# Side-chain swaps in a nanobody against a DUF559 domain

The binder covers a largely helical surface of a DUF559 domain-containing protein from Enterovirga sp. DB1703, where hydrophobic side chains lie among charged ones. All structures and binding effects here come from prediction, not measurement.

Target sequence: MTRHEVKVWNWIREVLVPLGFHFRRQVPIGRYVVDFACLKQRLIVELDGEQHGRDPAIEAADRERDRLLSREGYQVLRFTNQDVDRRKIVVLDTILAALRGEWSARNPASPDVRSPYNRAN

Starting nanobody: QVQLQESGGGLVQAGGSLRLSCAGSGRTFSKYFIAWFRQAPGKEREFVSSISGIIGIMVYRDSVKGRFTIARDNAANAVYLQMNSLKPEDTAVYYCAALTNLPGFDYWGQGTQVTVSS

Here is the predicted structure of the unmutated complex.
């Protein structure tokens, strides 16, 4: 696991697991392996590397991956390494809101819902 | 630097109520993820309740849900834990803790004793 994956895993164990949300690491879902998943809540958490957003082929593969995972009923939250280093509270708030059904950016039954945490904060 | 001070503990009869306070220092206290933990003698420290920083997502340990209420007062730079219908098994030292955006560091208060007599 990368350094940032270790940080997020520690936050999951310290906060989310005691609350009854069971996460797994490096979870095979279909033909993909995702960084973290809460299978009961059908939530995937992915950490994007620095190359993300620089390569159109990587972005196209990510859109295809997200489309396939959404067909399996999964919601995907993506965070950058900078988010992990600088915005720990925003990361945890977003994950908790998604786990409790209080936030949904990519539910197919909902139009393009933006994250409430995109504000400067 | 964040400093946390718990207050409001004491001795109370079963069925009674107490309100714990976690007073924080610093301008960004309103953004912190604040959690209450408790530790009874000879037991491991356990999570009680939390309130997240920005949205204010509230979470409770199952055994306290419906009896305890967590709330944030940004004007007072404090987080409160209202504890109702207290039981002897709630007897513990209660700690507040803050998760901040700073890497690798959690802040903890010194704890406040809550004792519930039968």
């Amino acid at each position: 696991m990368t350094r940032h994956e270790v940080k997020v895993w520690n936050w999951i164990r310290e906060v989310l697991v005691p609350l009854g949300f069971h996460f797994r690491r490096q979870v095979p879902i279909g033909r993909y392996v995702v960084d973290f998943a809460c299978l009961k809540q059908r939530l995937i958490v992915e950490l994007d590397g620095e190359q993300h957003g620089r390569d159109p082929a990587i972005e196209a593969a990510d859109r295809e991956r997200d489309r396939l995972l959404s067909r399996e009923g999964y919601q995907v939250l993506r965070f950058t390494n900078q988010d992990v280093d600088r915005r720990k509270i925003v990361v945890l708030d977003t994950i908790l809101a998604a786990l409790r059904g209080e936030w949904s950016a990519r539910n197919p039954a909902s139009p393009d819902v933006r994250s409430p945490y995109n504000r400067a904060n | 630097q964040v400093q946390l001070q718990e207050s409001g503990g004491g001795l109370v009869q079963a069925g009674g109520s107490l309100r714990l306070s976690c007073a924080g220092s610093g301008r960004t206290f309103s953004k912190y993820f604040i959690a209450w933990f408790r530790q009874a003698p000879g037991k491991e420290r356990e999570f009680v309740s939390s309130i997240s920083g920005i949205i204010g997502i509230m979470v409770y340990r199952d055994s306290v849900k419906g009896r305890f209420t967590i709330a944030r007062d940004n004007a007072a730079n404090a987080v409160y834990l209202q504890m109702n219908s207290l039981k002897p098994e709630d007897t513990a030292v209660y700690y507040c803790a803050a998760l901040t955006n700073l890497p690798g560091f959690d802040y903890w208060g010194q704890g406040t004793q809550v004792t519930v007599s039968s």

Numbering runs sequentially along each chain, without an antibody scheme. Every swap is in the binder, and each trial is compared with the reference, the best design so far.

## Trial 1: I54W, I55L, F105W

In CDR2, Ile54 rests on target Ile89, Val90 and Asn121, and the backbones of Ile54 and Ile55 hydrogen-bond to target Asp93. CDR3's Phe105 grazes target Lys88. I'd call the trio a predicted winner for binding, and it becomes the reference.

The pose shifts. Trp54 lies against target Val90, Asp93 and Tyr117, and Leu55 adds packing on Asp93. Trp105 covers target Val15 and Leu19 and hydrogen-bonds to the Glu14 backbone. Larger rings probably bury more hydrophobic surface, though no swap is isolated.

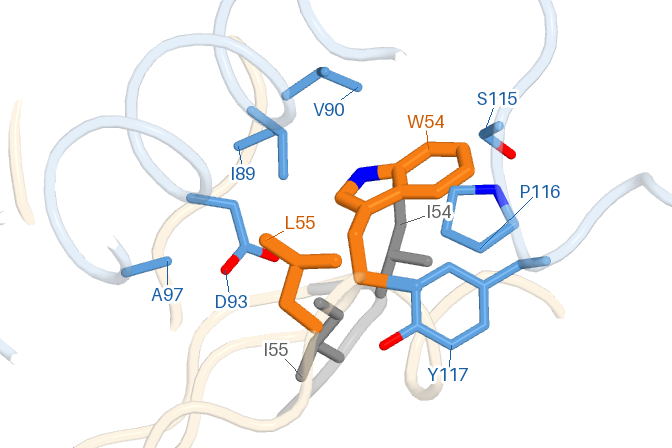
I54W and I55L near target Val90, Asp93 and Tyr117, with old side chains gray, new ones orange and target residues blue. These views use one predicted model apiece and draw its polar contacts as dashes; only those that persist from model to model count as bonds in the text.

## Trial 2: L55R, L99F, W105I

Leu55 touches target Asp93, CDR3's Leu99 meets target Val15 and Ile89, and Trp105 covers target Val15 and Leu19. This variant's computed binding is weaker than the reference's.

Arg55 keeps only the backbone bond, Phe99 retains only Val15, and Ile105 makes no steady contact. Lost packing is the likely cost.

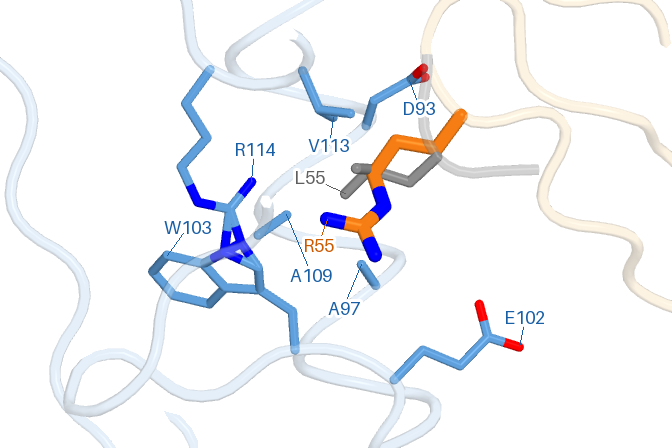
L55R with target Asp93, Glu102 and Trp103.

## Trial 3: M58T

CDR2's Met58 bonds to target Arg100 through its backbone. M58T is predicted to preserve affinity, and the reference stays.

Thr58 keeps the bond, which needs no particular side chain.

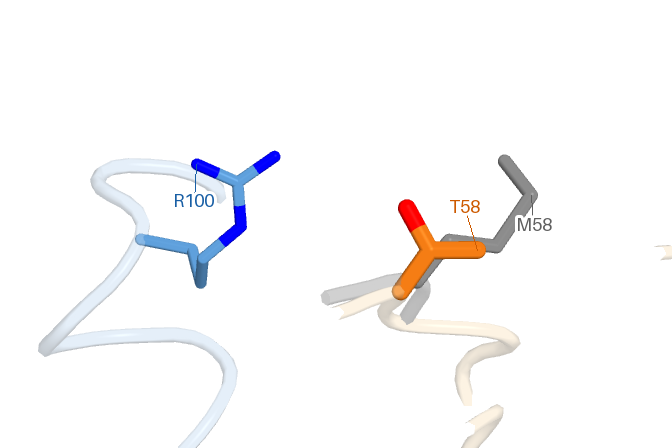
M58T with target Arg100.

## Trial 4: K31T, I57T, L99G

CDR1's Lys31 leans on target Tyr117, CDR2's Ile57 on target Leu96, Ala97, Arg100 and Glu102, and Leu99 on target Val15 and Ile89. With these swaps, the modelled binder appears to bind far less tightly.

No reliable pose emerges. A hydroxyl at 57 may suit the hydrophobic patch poorly, and glycine may loosen CDR3.

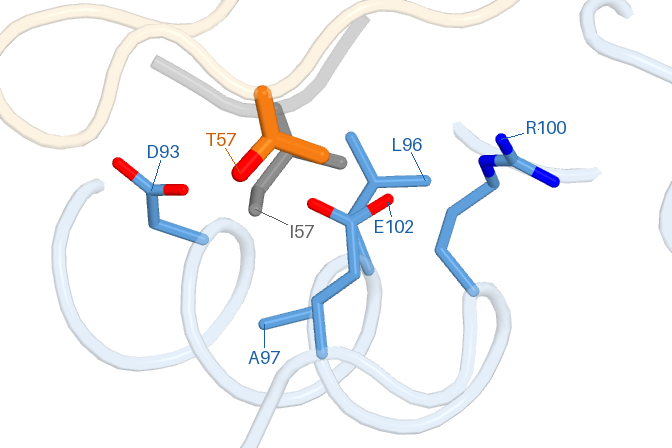
I57T with target Leu96, Ala97 and Arg100.

## Trial 5: S52H, N101M, W105L

CDR2's Ser52 hydrogen-bonds to target Asp93, CDR3's Asn101 brushes target Lys88 and Ile89, and Trp105 covers target Val15 and Leu19. With all three replaced, the binder plausibly binds much worse, by prediction.

Its placement is uncertain. Histidine may crowd Asp93, and leucine offers less surface than tryptophan.

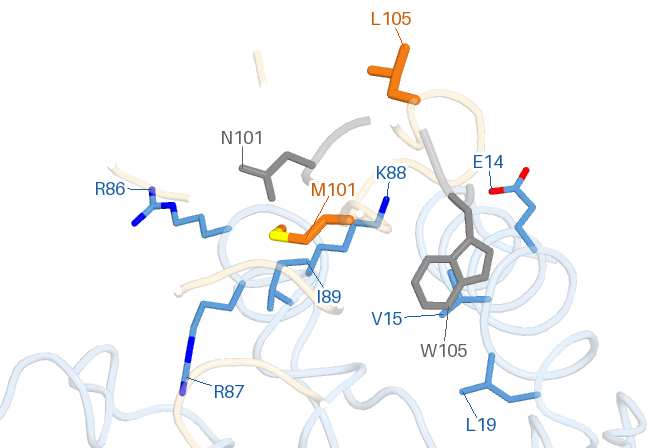
N101M and W105L with target Val15, Leu19 and Lys88.

## Trial 6: I57Y, L102Q, G104Y

Ile57 sits on the target's Leu96 patch, while the CDR3 backbone at Leu102 and Gly104 bonds to target Lys88 and Glu14, respectively. I'd call this set a predicted loser.

Tyr57 loses target Arg100, Gln102 keeps its bond, and Tyr104 trades its bond for packing on Glu14. Binder Phe33 and Trp54 each lose a contact, suggesting that the added rings disturb the fit.

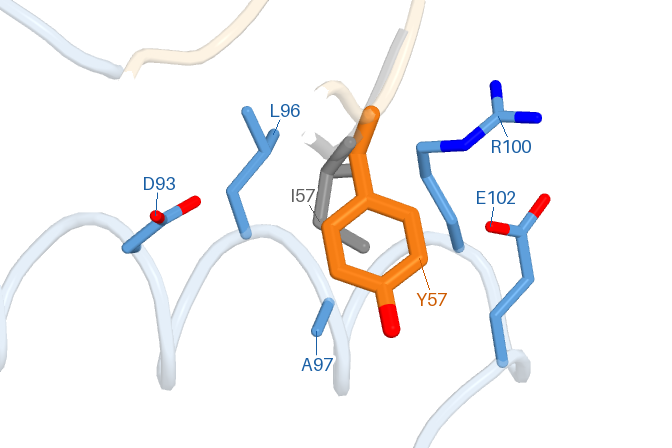
I57Y with target Leu96, Ala97 and Glu102.

## Trial 7: S50G, S52T, L55D

CDR2's Ser50 skims target Leu19, while Ser52 and Leu55 engage target Asp93. Computed binding is far weaker than the reference's.

The model finds no convincing pose. Asp55 could repel target Asp93, and threonine's methyl could crowd it.

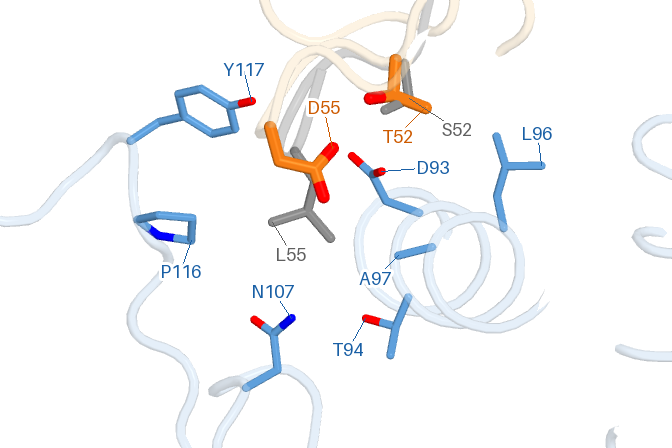
L55D and S52T with target Asp93, Thr94 and Leu96.

## Trial 8: N101R

Asn101 makes only glancing contact with target Lys88 and Ile89. N101R is predicted to reduce affinity sharply.

The binder has no dependable placement. A long, positive side chain beside Lys88 probably brings repulsion, crowding or both.

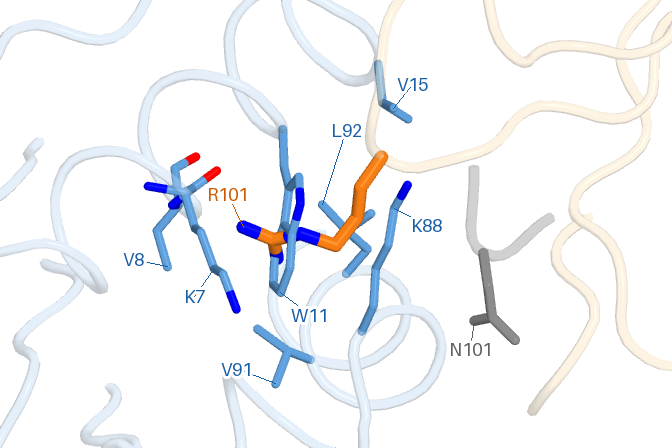
N101R with target Trp11, Lys88 and Leu92.

## Trial 9: L55Y, V59I, L99R

Leu55 contacts target Asp93, CDR2's Val59 nestles against target Phe21, Leu96 and Arg100, and Leu99 meets target Val15 and Ile89. In the model, this variant appears to bind much less tightly.

No pose is trustworthy. Every swap adds bulk, and Arg99 brings charge to a hydrophobic spot, so several causes are possible.

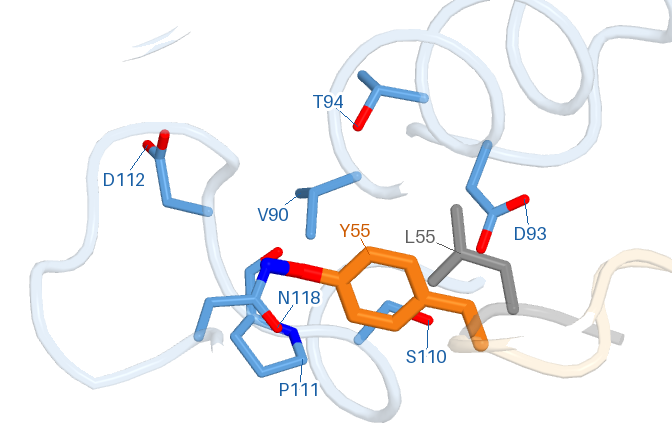
L55Y with target Val90, Asp93 and Thr94.

## Trial 10: S52D

Ser52 hydrogen-bonds to target Asp93. With S52D in place, the binder is expected to bind far worse.

The complex stays unresolved. Replacing a small hydrogen-bond donor with a carboxylate likely turns attraction into repulsion.

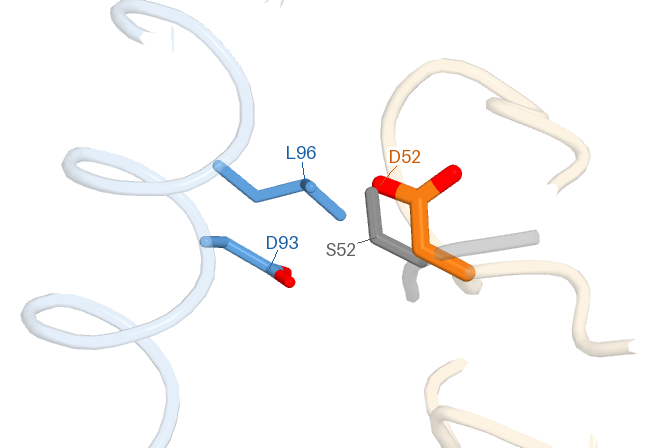
S52D with target Asp93 and Leu96.

## Trial 11: I57V, L99S, N101D

Ile57 spans target Leu96, Ala97, Arg100 and Glu102. Leu99 touches target Val15 and Ile89, and Asn101 grazes target Lys88 and Ile89. I'd call the combination a predicted winner, and it is the new reference.

Val57 lets go of Glu102, Ser99 keeps only Val15, and Asp101 just reaches Lys88. These sparser contacts don't explain the gain. A negative charge near Lys88 may help, but no salt bridge appears.

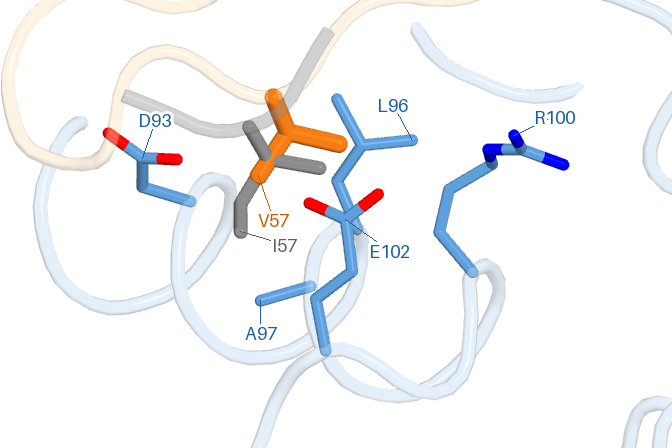
I57V with target Leu96, Ala97 and Arg100.

## Trial 12: G53P

CDR2's Gly53 lightly touches target Asp93. The G53P variant's computed binding is stronger than the reference's, so it takes over that role.

Pro53 only brushes target Ile89 and Asp93, and binder Trp105 loses its bond to target Glu14. Contacts offer little explanation, but proline may stiffen CDR2 in a shape that fits.

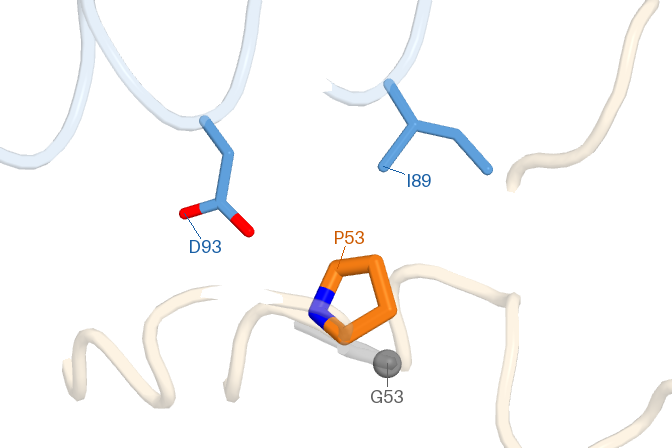
G53P with target Ile89 and Asp93.

## Trial 13: M58T

Met58 still bonds to target Arg100 through its backbone. In this background, M58T is predicted to leave affinity about the same, and it is not kept.

The bond again survives, suggesting that the side chain matters little.

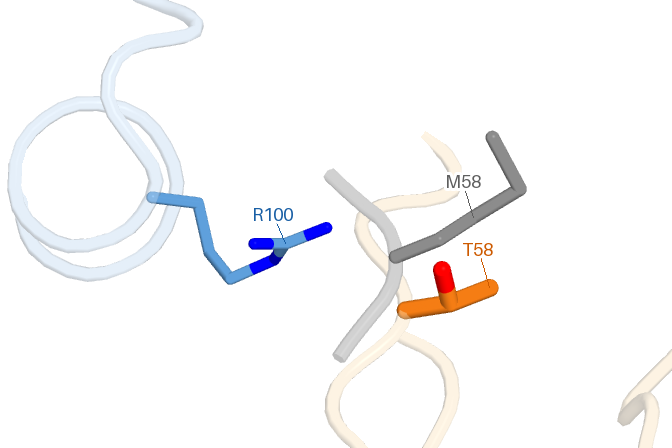
M58T beside target Arg100.

## Trial 14: P103S

CDR3's Pro103 rests on target Asn10 and Glu14. With P103S, the modelled binder appears to bind less tightly.

Ser103 scarcely reaches Glu14. Binder Leu102 gains packing, but binder Thr100 loses its backbone bond to target Lys88. Proline probably supplies both contact surface and loop shape.

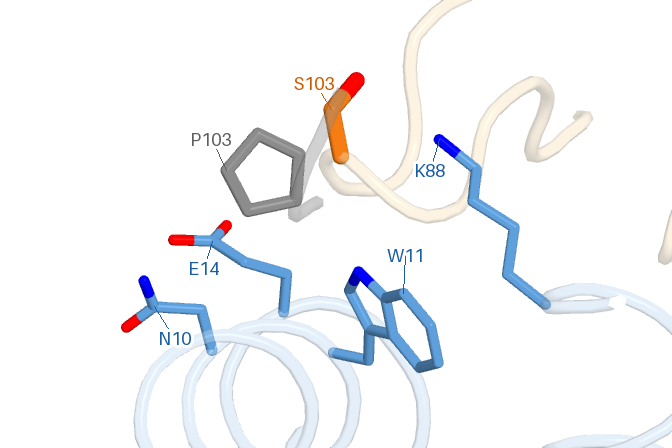
P103S with target Asn10, Glu14 and Lys88.

## Trial 15: F33Y, S50G, P53E

CDR1's Phe33 lies on target Ile89, Leu92 and Asp93, Ser50 on target Leu19, and Pro53 at the edge of target Ile89 and Asp93. The prediction is that this variant binds much worse.

No clear pose results. Glu53 may repel Asp93, and Tyr33 may bury an unpaired hydroxyl.

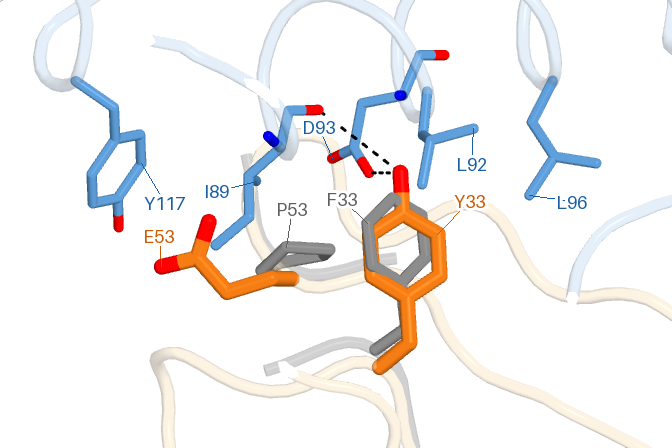
F33Y and P53E with target Ile89, Leu92 and Asp93.

## Trial 16: K31N, M58T, L102Q

Lys31 now just brushes target Ile89, while the backbones of Met58 and Leu102 bond to target Arg100 and Lys88, respectively. I'd call these swaps neutral for predicted binding, so the reference stands.

Both bonds persist, and Asn31 skims target Ile89, Pro116 and Tyr117. These side chains seem peripheral.

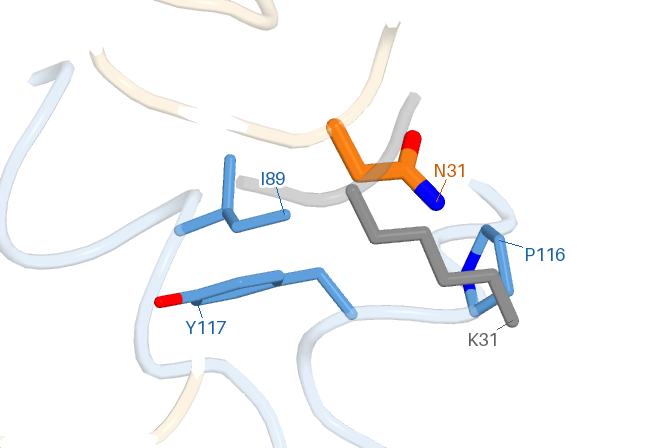
K31N with target Ile89, Pro116 and Tyr117.

## Trial 17: P53F, V59A, G104Y

Pro53 borders target Ile89 and Asp93, Val59 meets target Phe21, Leu96 and Arg100, and Gly104 grazes target Glu14 and Val15. Computed binding falls far below the reference's.

The pose is undetermined. Alanine may leave a gap, while the rings may not fit where small residues sat.

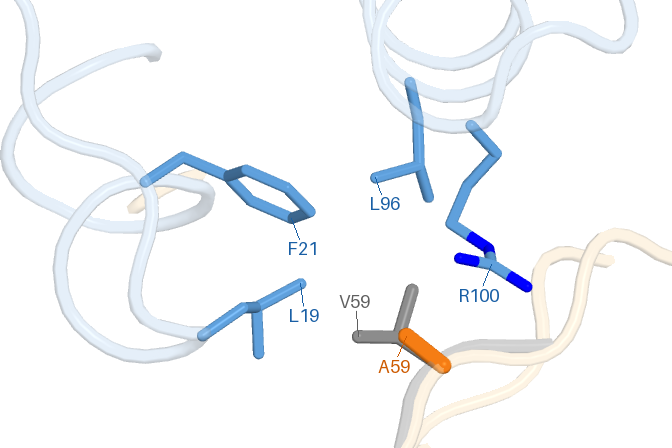
V59A with target Phe21, Leu96 and Arg100.

## Trial 18: F33A, S99P, L102V

Phe33 covers target Ile89, Leu92 and Asp93, Ser99 skims target Val15 and Lys88, and Leu102's backbone bonds to that lysine. Together, the swaps are predicted to reduce affinity greatly.

The binder cannot be placed reliably. Losing the ring could hollow out the interface, and Pro99 could distort CDR3.

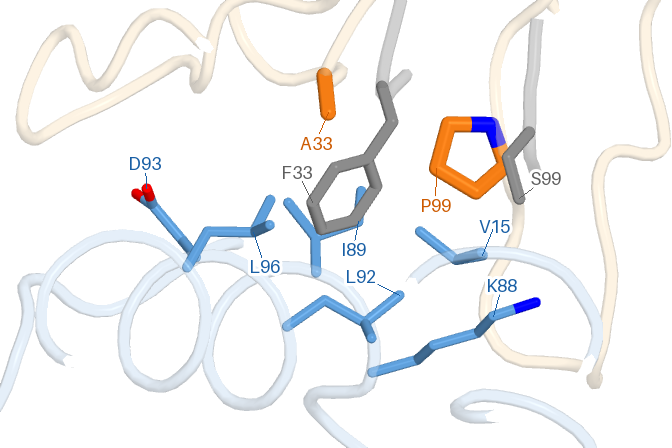
F33A and S99P with target Val15, Ile89 and Leu92.

## Trial 19: T100S

CDR3's Thr100 bonds through its backbone to target Lys88. With T100S, the modelled binder appears to bind just as tightly, and the reference stays.

Ser100 keeps the bond, so the methyl group seems dispensable.

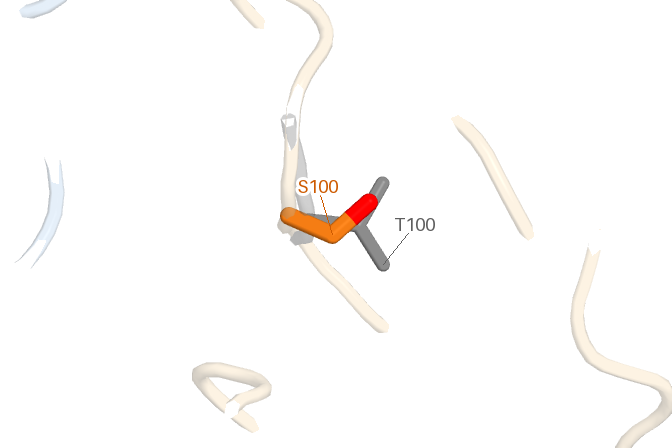
T100S, with no target residue close enough to be drawn.

## The best design and what the target wants

The best design comes from trial 12 and carries G53P, I54W, I55L, I57V, L99S, N101D and F105W. Its predicted binding is far better than the starting design's, with a confidently modelled interface.

Final nanobody: QVQLQESGGGLVQAGGSLRLSCAGSGRTFSKYFIAWFRQAPGKEREFVSSISPWLGVMVYRDSVKGRFTIARDNAANAVYLQMNSLKPEDTAVYYCAASTDLPGWDYWGQGTQVTVSS

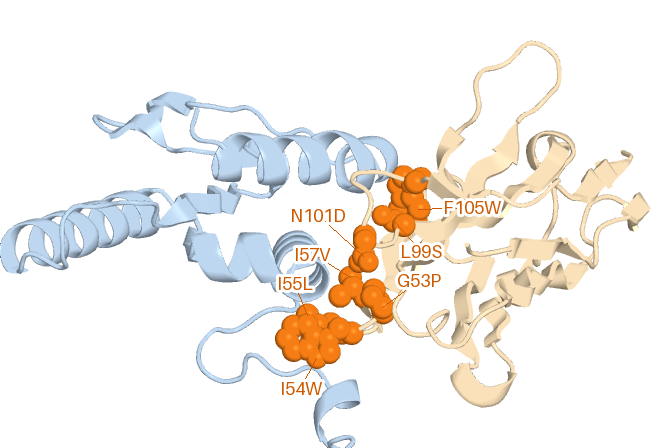
The final complex, with the target pale blue, the binder pale orange and side chains that differ from the start as orange spheres.

The predictions favor a CDR2 shaped around target Asp93, with a small hydrogen-bond donor at Ser52, proline at 53, and backbone bonds from Trp54 and Leu55. Hydrophobic side chains surround this polar anchor: binder Phe33 on target Ile89 and Leu92, Trp54 on target Val90, and compact Val57 and Val59 on target Leu96. In CDR3, the models favor Pro103 against target Asn10 and Glu14, and a large aromatic, Trp105, over target Val15, Pro18 and Leu19. Apart from positions 52, 53 and 103, these preferences rest on contacts and combined swaps.

Binder positions 58, 100 and 102 bond through the backbone and tolerate the changes tried, as does peripheral position 31. The clearest things to avoid are an acid at 52 beside target Asp93, arginine at 101 beside target Lys88, and serine in place of Pro103. Combined swaps also caution against bulky rings at 53, 57 and 104.